Edits to a minibinder against a poppy pentatricopeptide repeat protein

The target was a pentatricopeptide repeat-containing protein from Papaver somniferum.

Target sequence: MHVGSSLIEMYAKCGNLTDAEYVFHAMPTRDMISWNSIIKAYSQNGYPKKAIMHFRKMTEEEGIKPTSTTFVAVLSACSHSGLVDEGLTFLRQ

Starting binder sequence: SEEEEAREIAKEIVDMMAEAFERAKIDQEDIEKIIKESMDELIDTIKEEYGERYLLVLLFVIERFIEVAEEMGDESLVEFLKRRYEKAKALQ

All structures and binding outcomes described here were computed by a model, and none was measured.

1. There was reason to expect that the binder edit Glu37→Ile made binding to the target weaker. Glu37, in the binder's second helix, had only grazed target Ser68, yet with isoleucine the binder could no longer be placed reliably on the target. So marginal a contact did not explain the loss. The starting design remained the running best.

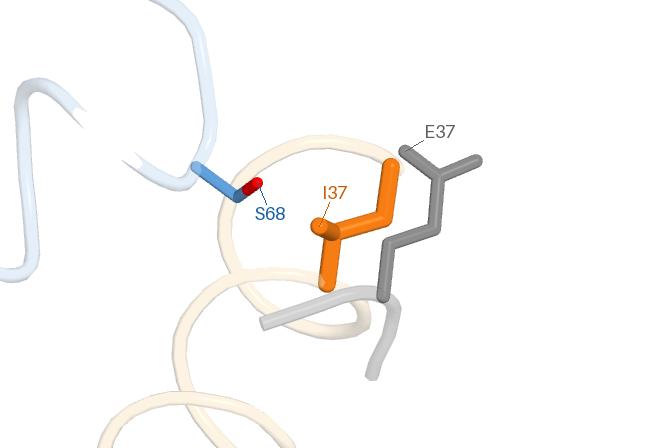
Binder edit Glu37→Ile beside target Ser68, with the old side chain in gray, the new one in orange and the target in blue. Here and below, any dashes link polar atoms that lie close in one sampled model; some don't hold up in repeat predictions, and the text doesn't count them.

2. For the binder carrying Ile26→Val, predicted association with the target was on par with the running best. In the loop after the first helix, isoleucine had rested against target Lys65 and Pro66, whereas the shorter valine reached only Pro66. The binder shifted: its Ala24 met target Pro66, its Ile9 left target Leu88, and its Ile35 and Leu42 left target Phe71. A smaller hydrophobic residue seemed adequate here, but the edit was not kept.

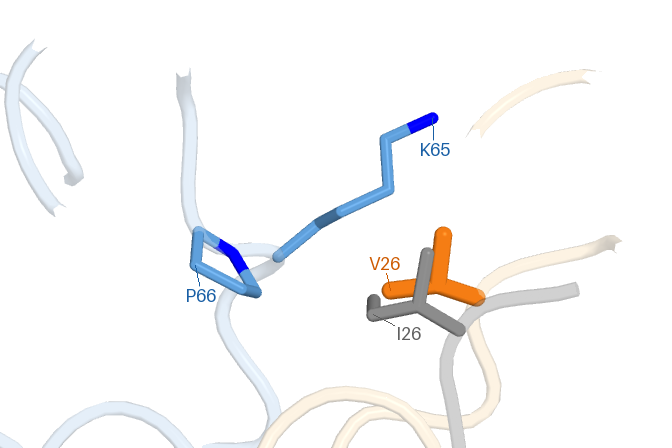
Ile26→Val with target Lys65 and Pro66.

3. Once Glu41→Gly was introduced, the candidate was predicted to be a weaker binder. Glu41, in the second helix, had leaned on target Val72, and no dependable binding arrangement emerged without it. Glycine offers no side chain for packing and tends to destabilize helices, and either effect may have contributed. The binder kept Glu41.

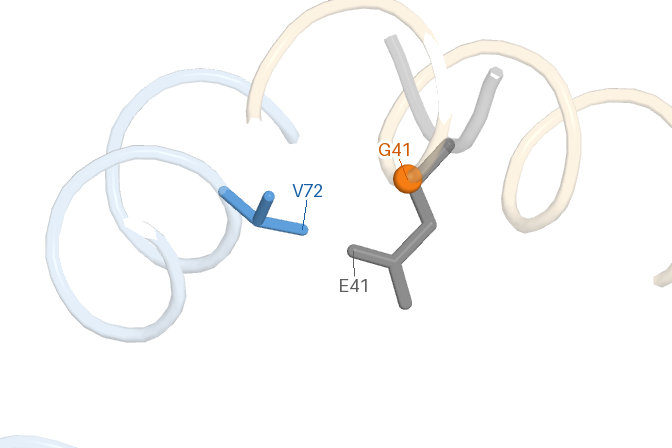
Glu41→Gly with target Val72.

4. For modelled binding to the target, Glu49→Asp was beneficial. Near the end of the second helix, glutamate had lain against target Ser79 and hydrogen-bonded to target His80. Aspartate hydrogen-bonded to both and also touched target Leu83, although binder Tyr50 stopped packing against Ser79. The shorter side chain probably held the same negative charge in a better position for these polar partners. This candidate became the running best.

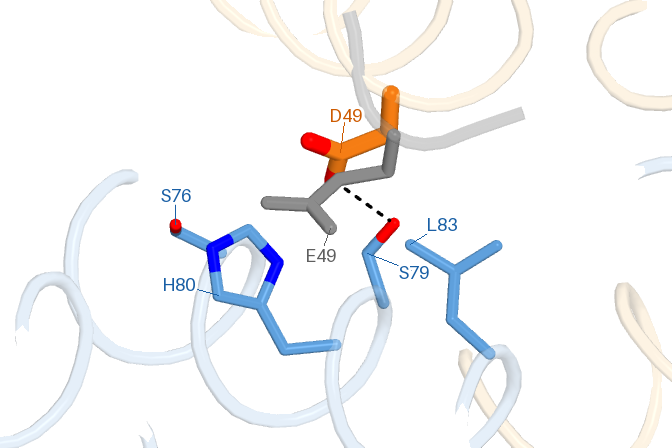
Glu49→Asp with target Ser76, Ser79, His80 and Leu83.

5. There was reason to expect weaker binding from Glu37→Met. Like glutamate, methionine only brushed target Ser68, but the binder moved. Its Met16, Ala20 and Arg23 gained contacts with target Phe55, Thr59 and Glu60, respectively, while its Glu5, Ile13 and Met16 lost those with target Phe90, Ser79 and Cys78. Both hydrophobic replacements at this peripheral position had now fared worse, suggesting a preference for a polar or charged residue. The edit was dropped.

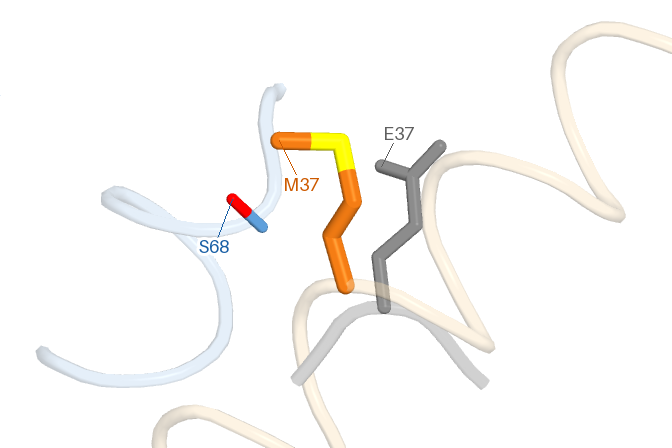
Glu37→Met with target Ser68.

6. For the binder carrying Ser38→Val, computed association was disfavored relative to the running best. The small serine in the second helix had sat against target Phe71. Valine touched target Ser68, Phe71 and Val72, but the binder lay differently on the target. The branched side chain may have been too bulky for the original fit, so that touching more residues brought no advantage. Serine was retained.

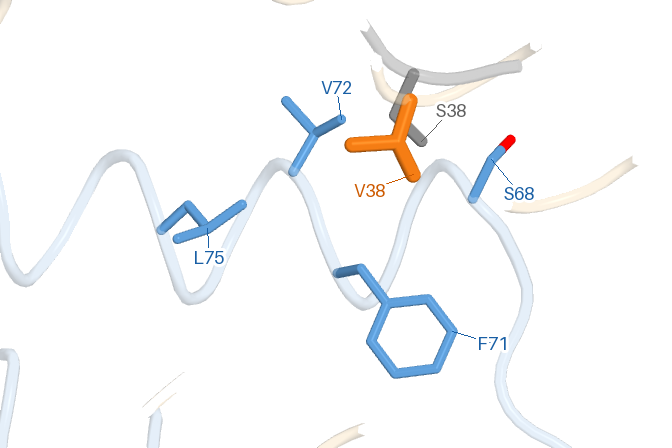
Ser38→Val with target Ser68, Phe71, Val72 and Leu75.

7. Once Ser38→Glu was introduced, the candidate became a weaker binder in the model. Glutamate exchanged serine's contact with target Phe71 for contacts with target Ser68 and Val72. Binder Glu37 gained a hydrogen bond to target Ser68, but binder Phe21, Ile34 and Thr45 came away from target Phe55, Thr67 and Leu75, respectively. As with valine, a larger residue appeared to disturb a close fit, and the edit was discarded.

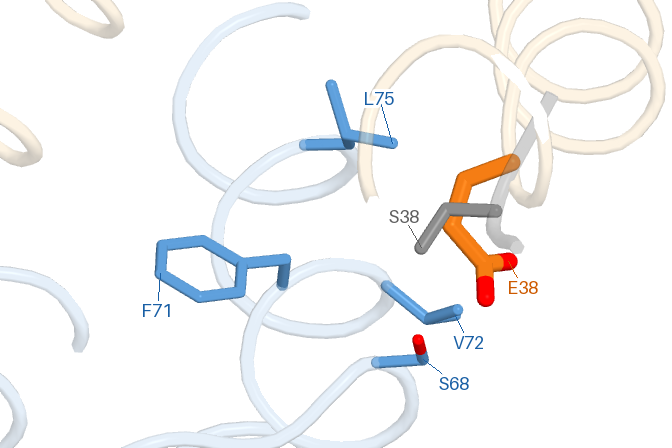
Ser38→Glu with target Ser68, Phe71, Val72 and Leu75.

8. For predicted binding, Met17→Ala together with Ser38→Ile was strongly detrimental. Met17, in the binder's first helix, had stretched across target Phe71, Val74, Leu75 and Cys78, while binder Ser38 had adjoined Phe71. The candidate had no reliable placement on the target. Alanine plausibly left a hydrophobic patch uncovered while isoleucine crowded position 38, though their effects could not be separated. Neither edit was kept.

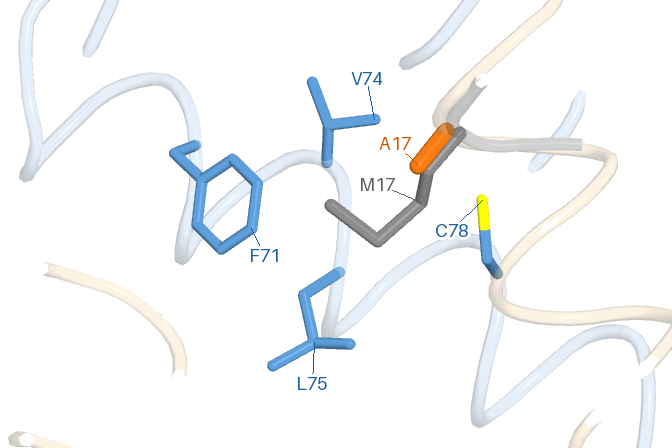
Met17→Ala, with the variant overlaid on the earlier design's pose, beside target Phe71, Val74, Leu75 and Cys78.

9. There was reason to expect that Ile13→His made binding much weaker. Isoleucine, in the first helix, had nestled against target Cys78 and Ser79. With histidine, the model found no convincing complex. A flat, polar ring was probably a poor substitute for an aliphatic side chain in this space. The running best still carried only Glu49→Asp.

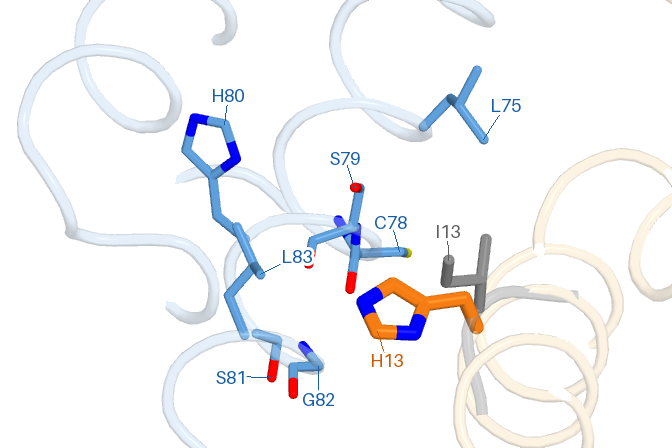
Ile13→His, with the variant overlaid on the earlier design's pose, among target residues including Leu75, Cys78, Ser79 and Leu83.

10. For the binder carrying Ala20→Leu, predicted association was favored over the running best. Alanine, in the first helix, had reached only target Phe55, whereas leucine spanned target Ile52, Phe55 and Arg56, apparently filling unused space with hydrophobic bulk. Binder Tyr50 gained a hydrogen bond to target Ser79 as binder Asp49 lost its own. Binder Phe65 replaced Thr45 against target Leu75, and binder Ala24 left target Phe55. The edit joined Glu49→Asp in the running best.

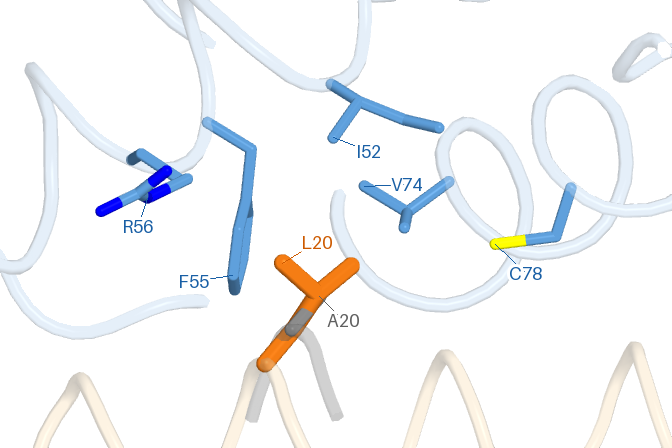
Ala20→Leu with target Ile52, Phe55, Arg56, Val74 and Cys78.

11. Once Ile46→Val and Tyr50→Ile were introduced in the second helix, the candidate was predicted to be a far weaker binder. Binder Ile46 had skimmed target Leu75, and binder Tyr50 had hydrogen-bonded to target Ser79. Neither replacement held a consistent contact. The binder shifted, bringing its Ile9, Leu42 and Tyr54 onto target Val84, Val72 and Ser79, and drawing its Ile13, Met16 and Met17 off target Ser79, Cys78 and Val74. Shortening both side chains may have removed support for the earlier arrangement, but neither could be singled out. Both edits were dropped.

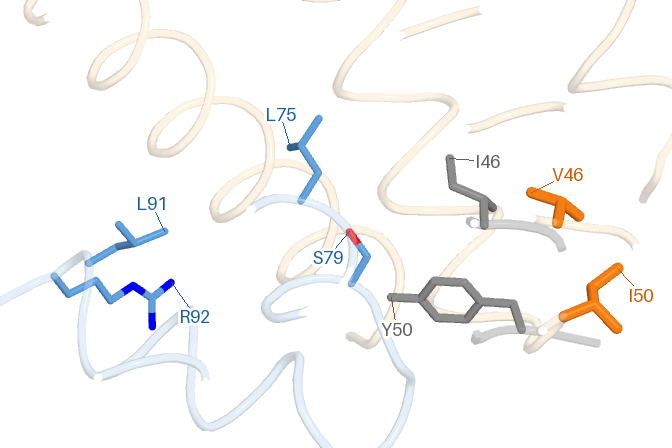
Tyr50→Ile and Ile46→Val with target Leu75, Ser79, Leu91 and Arg92.

12. For computed binding, the combination of Met16→Glu, Asp27→Pro and Tyr54→Trp was beneficial. Glutamate preserved methionine's contact from the first helix to target Cys78. Binder positions 27, in the loop, and 54, in the third helix, made no lasting contact before or after. Binder Thr45 returned to target Leu75, and binder Asp49 recovered its hydrogen bond to target Ser79. Proline may have stiffened the loop, or tryptophan improved internal packing, but the contacts did not reveal which edit mattered. All three were carried forward.

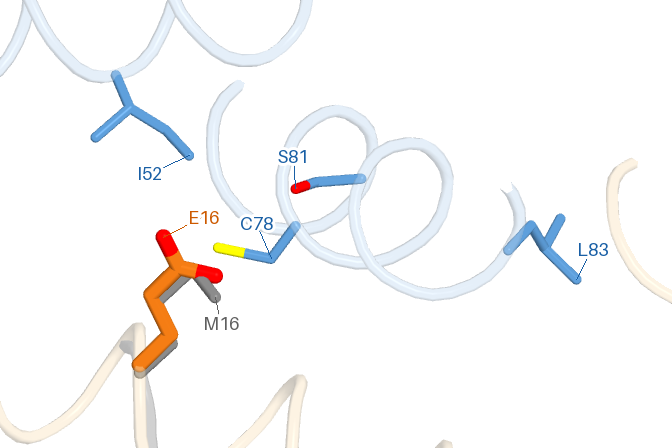
Met16→Glu with target Ile52, Cys78, Ser81 and Leu83.

13. There was reason to expect that Leu42→Val with Tyr50→Phe made binding stronger. In the second helix, leucine had touched target Leu75, while valine met both Phe71 and Leu75. Phenylalanine gave up tyrosine's hydrogen bond to target Ser79 and its contact with target Leu83, and lay against Ser79 instead. Binder Thr45 again left target Leu75. Taken with candidate 11, this suggested that the ring at position 50 mattered more than the hydroxyl, although each candidate included a second edit. The pair entered the running best.

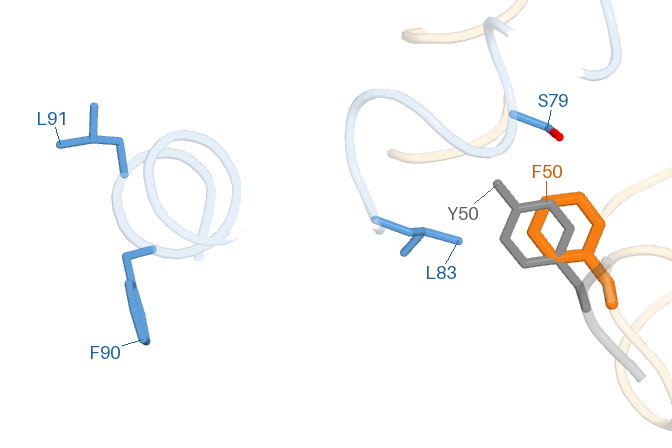
Tyr50→Phe with target Ser79, Leu83, Phe90 and Leu91.

14. For the binder carrying Glu2→Lys, Arg23→Lys and Thr45→Val, modelled association was on par with the running best. Position 2, at the start of the first helix, had no persistent contact with either residue in place. Later in that helix, Lys23 lost arginine's packing and salt bridge with target Glu60 while staying near the similarly charged target Arg56. In the second helix, Val45 kept threonine's contact with target Ser76 and added Leu75. These effects may have been small or offsetting, and none of the edits was adopted.

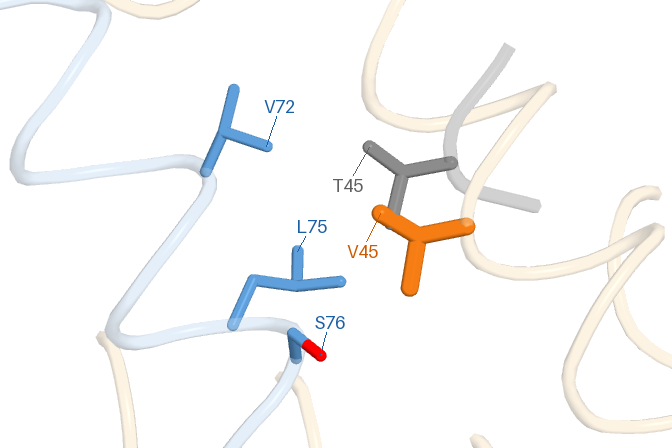
Thr45→Val with target Val72, Leu75 and Ser76.

15. Once Ile26→Lys and Phe65→Trp were introduced, the candidate was expected to bind much more weakly. In the binder's loop, lysine lost isoleucine's hold on target Pro66 and made only glancing contact with target Lys65. In the third helix, tryptophan kept phenylalanine's contact with target Phe71 but lost Leu75. Repulsion between the lysines, lost hydrophobic packing or an oversized ring could each have contributed. Neither edit was retained.

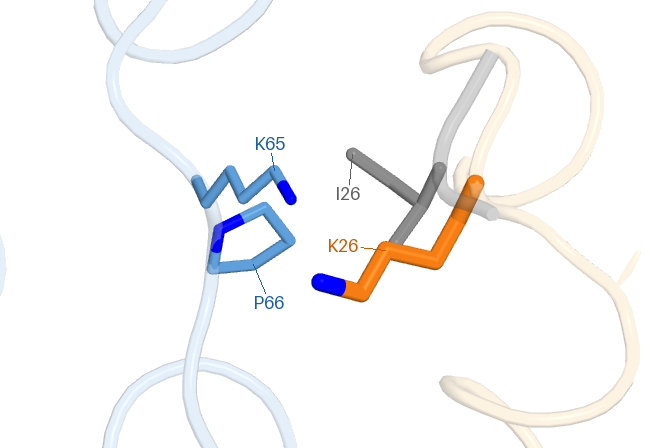
Ile26→Lys with target Lys65 and Pro66.

16. For predicted binding, Arg23→Lys alone was neutral. As in candidate 14, the packing and salt bridge with target Glu60 disappeared, and the positive charge remained close to target Arg56. The salt bridge therefore seemed to contribute little overall, as is common for ion pairs that compete with water. The running best kept arginine.

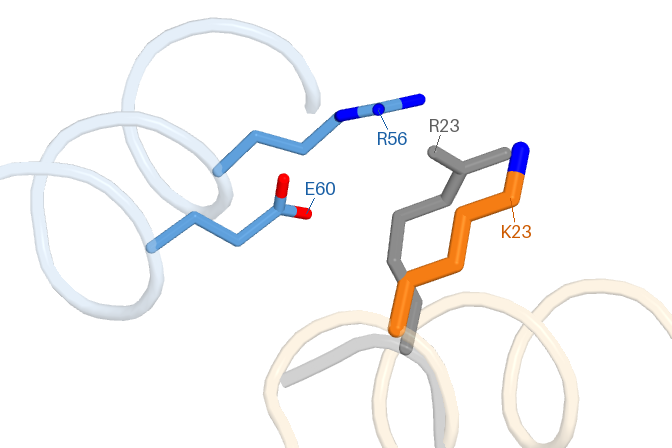
Arg23→Lys with target Arg56 and Glu60.

17. There was reason to expect that Glu2→Lys alone made binding neither stronger nor weaker. Glutamate had made no sustained contact, whereas lysine lay against target Phe90 and hydrogen-bonded to the backbone of target Gln93. These contacts joined two chain ends and had been absent in candidate 14, so they may have been too loose to matter. The edit was not carried forward.

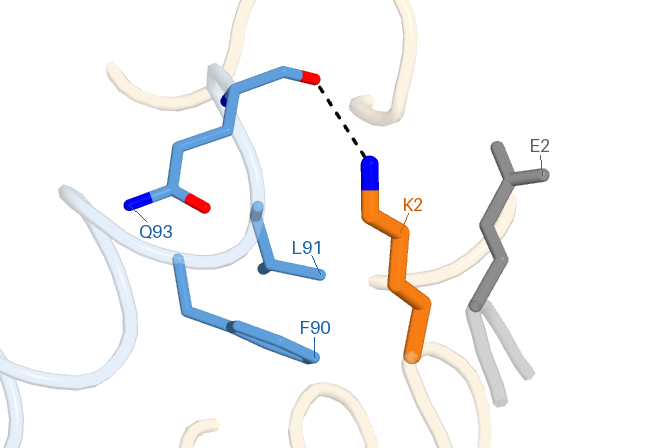
Glu2→Lys with target Phe90, Leu91 and Gln93.

The overall best was candidate 13, which carried Met16→Glu, Ala20→Leu, Asp27→Pro, Leu42→Val, Glu49→Asp, Tyr50→Phe and Tyr54→Trp. Its predicted binding was far better than that of the starting design, and its interface was modelled with confidence.

Final binder sequence: SEEEEAREIAKEIVDEMAELFERAKIPQEDIEKIIKESMDEVIDTIKEDFGERWLLVLLFVIERFIEVAEEMGDESLVEFLKRRYEKAKALQ

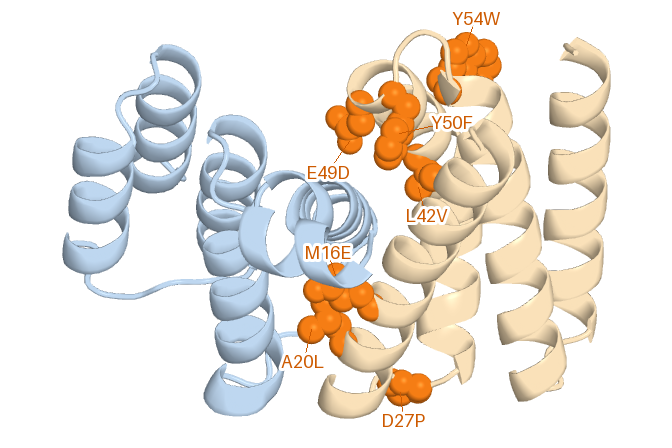
The whole final complex, with the target in pale blue, the binder in pale orange and the side chains that differ from the start as orange spheres.

The predictions favored a binder that covered the target's largely hydrophobic surface around Phe55, Phe71, Leu75 and Cys78. In the binder's first helix, that meant an aliphatic residue at position 13, a long nonpolar one at 17, leucine rather than alanine at 20, and phenylalanine at 21. Binder Ile34, Ile35, Val42 and Phe65 surrounded target Phe71, and either isoleucine or valine at binder position 26 served against target Pro66. Binder positions 21, 34 and 35 were never edited, so their roles rested on modelled contacts alone.

Near target Ser79 and His80, the predictions favored the short acidic side chain of aspartate at binder position 49 and, less certainly, an aromatic ring at 50. They also favored keeping the small serine at 38 and the glutamates at 37 and 41. The salt bridge from binder position 23 appeared dispensable, and extra contacts from position 2 brought no predicted gain.

The predictions argued against larger residues at binder position 38, hydrophobic residues at 37, glycine at 41 and especially histidine at 13. Three pairs also brought large predicted losses that could not be assigned to a single edit: Met17→Ala with Ser38→Ile, Ile46→Val with Tyr50→Ile, and Ile26→Lys with Phe65→Trp.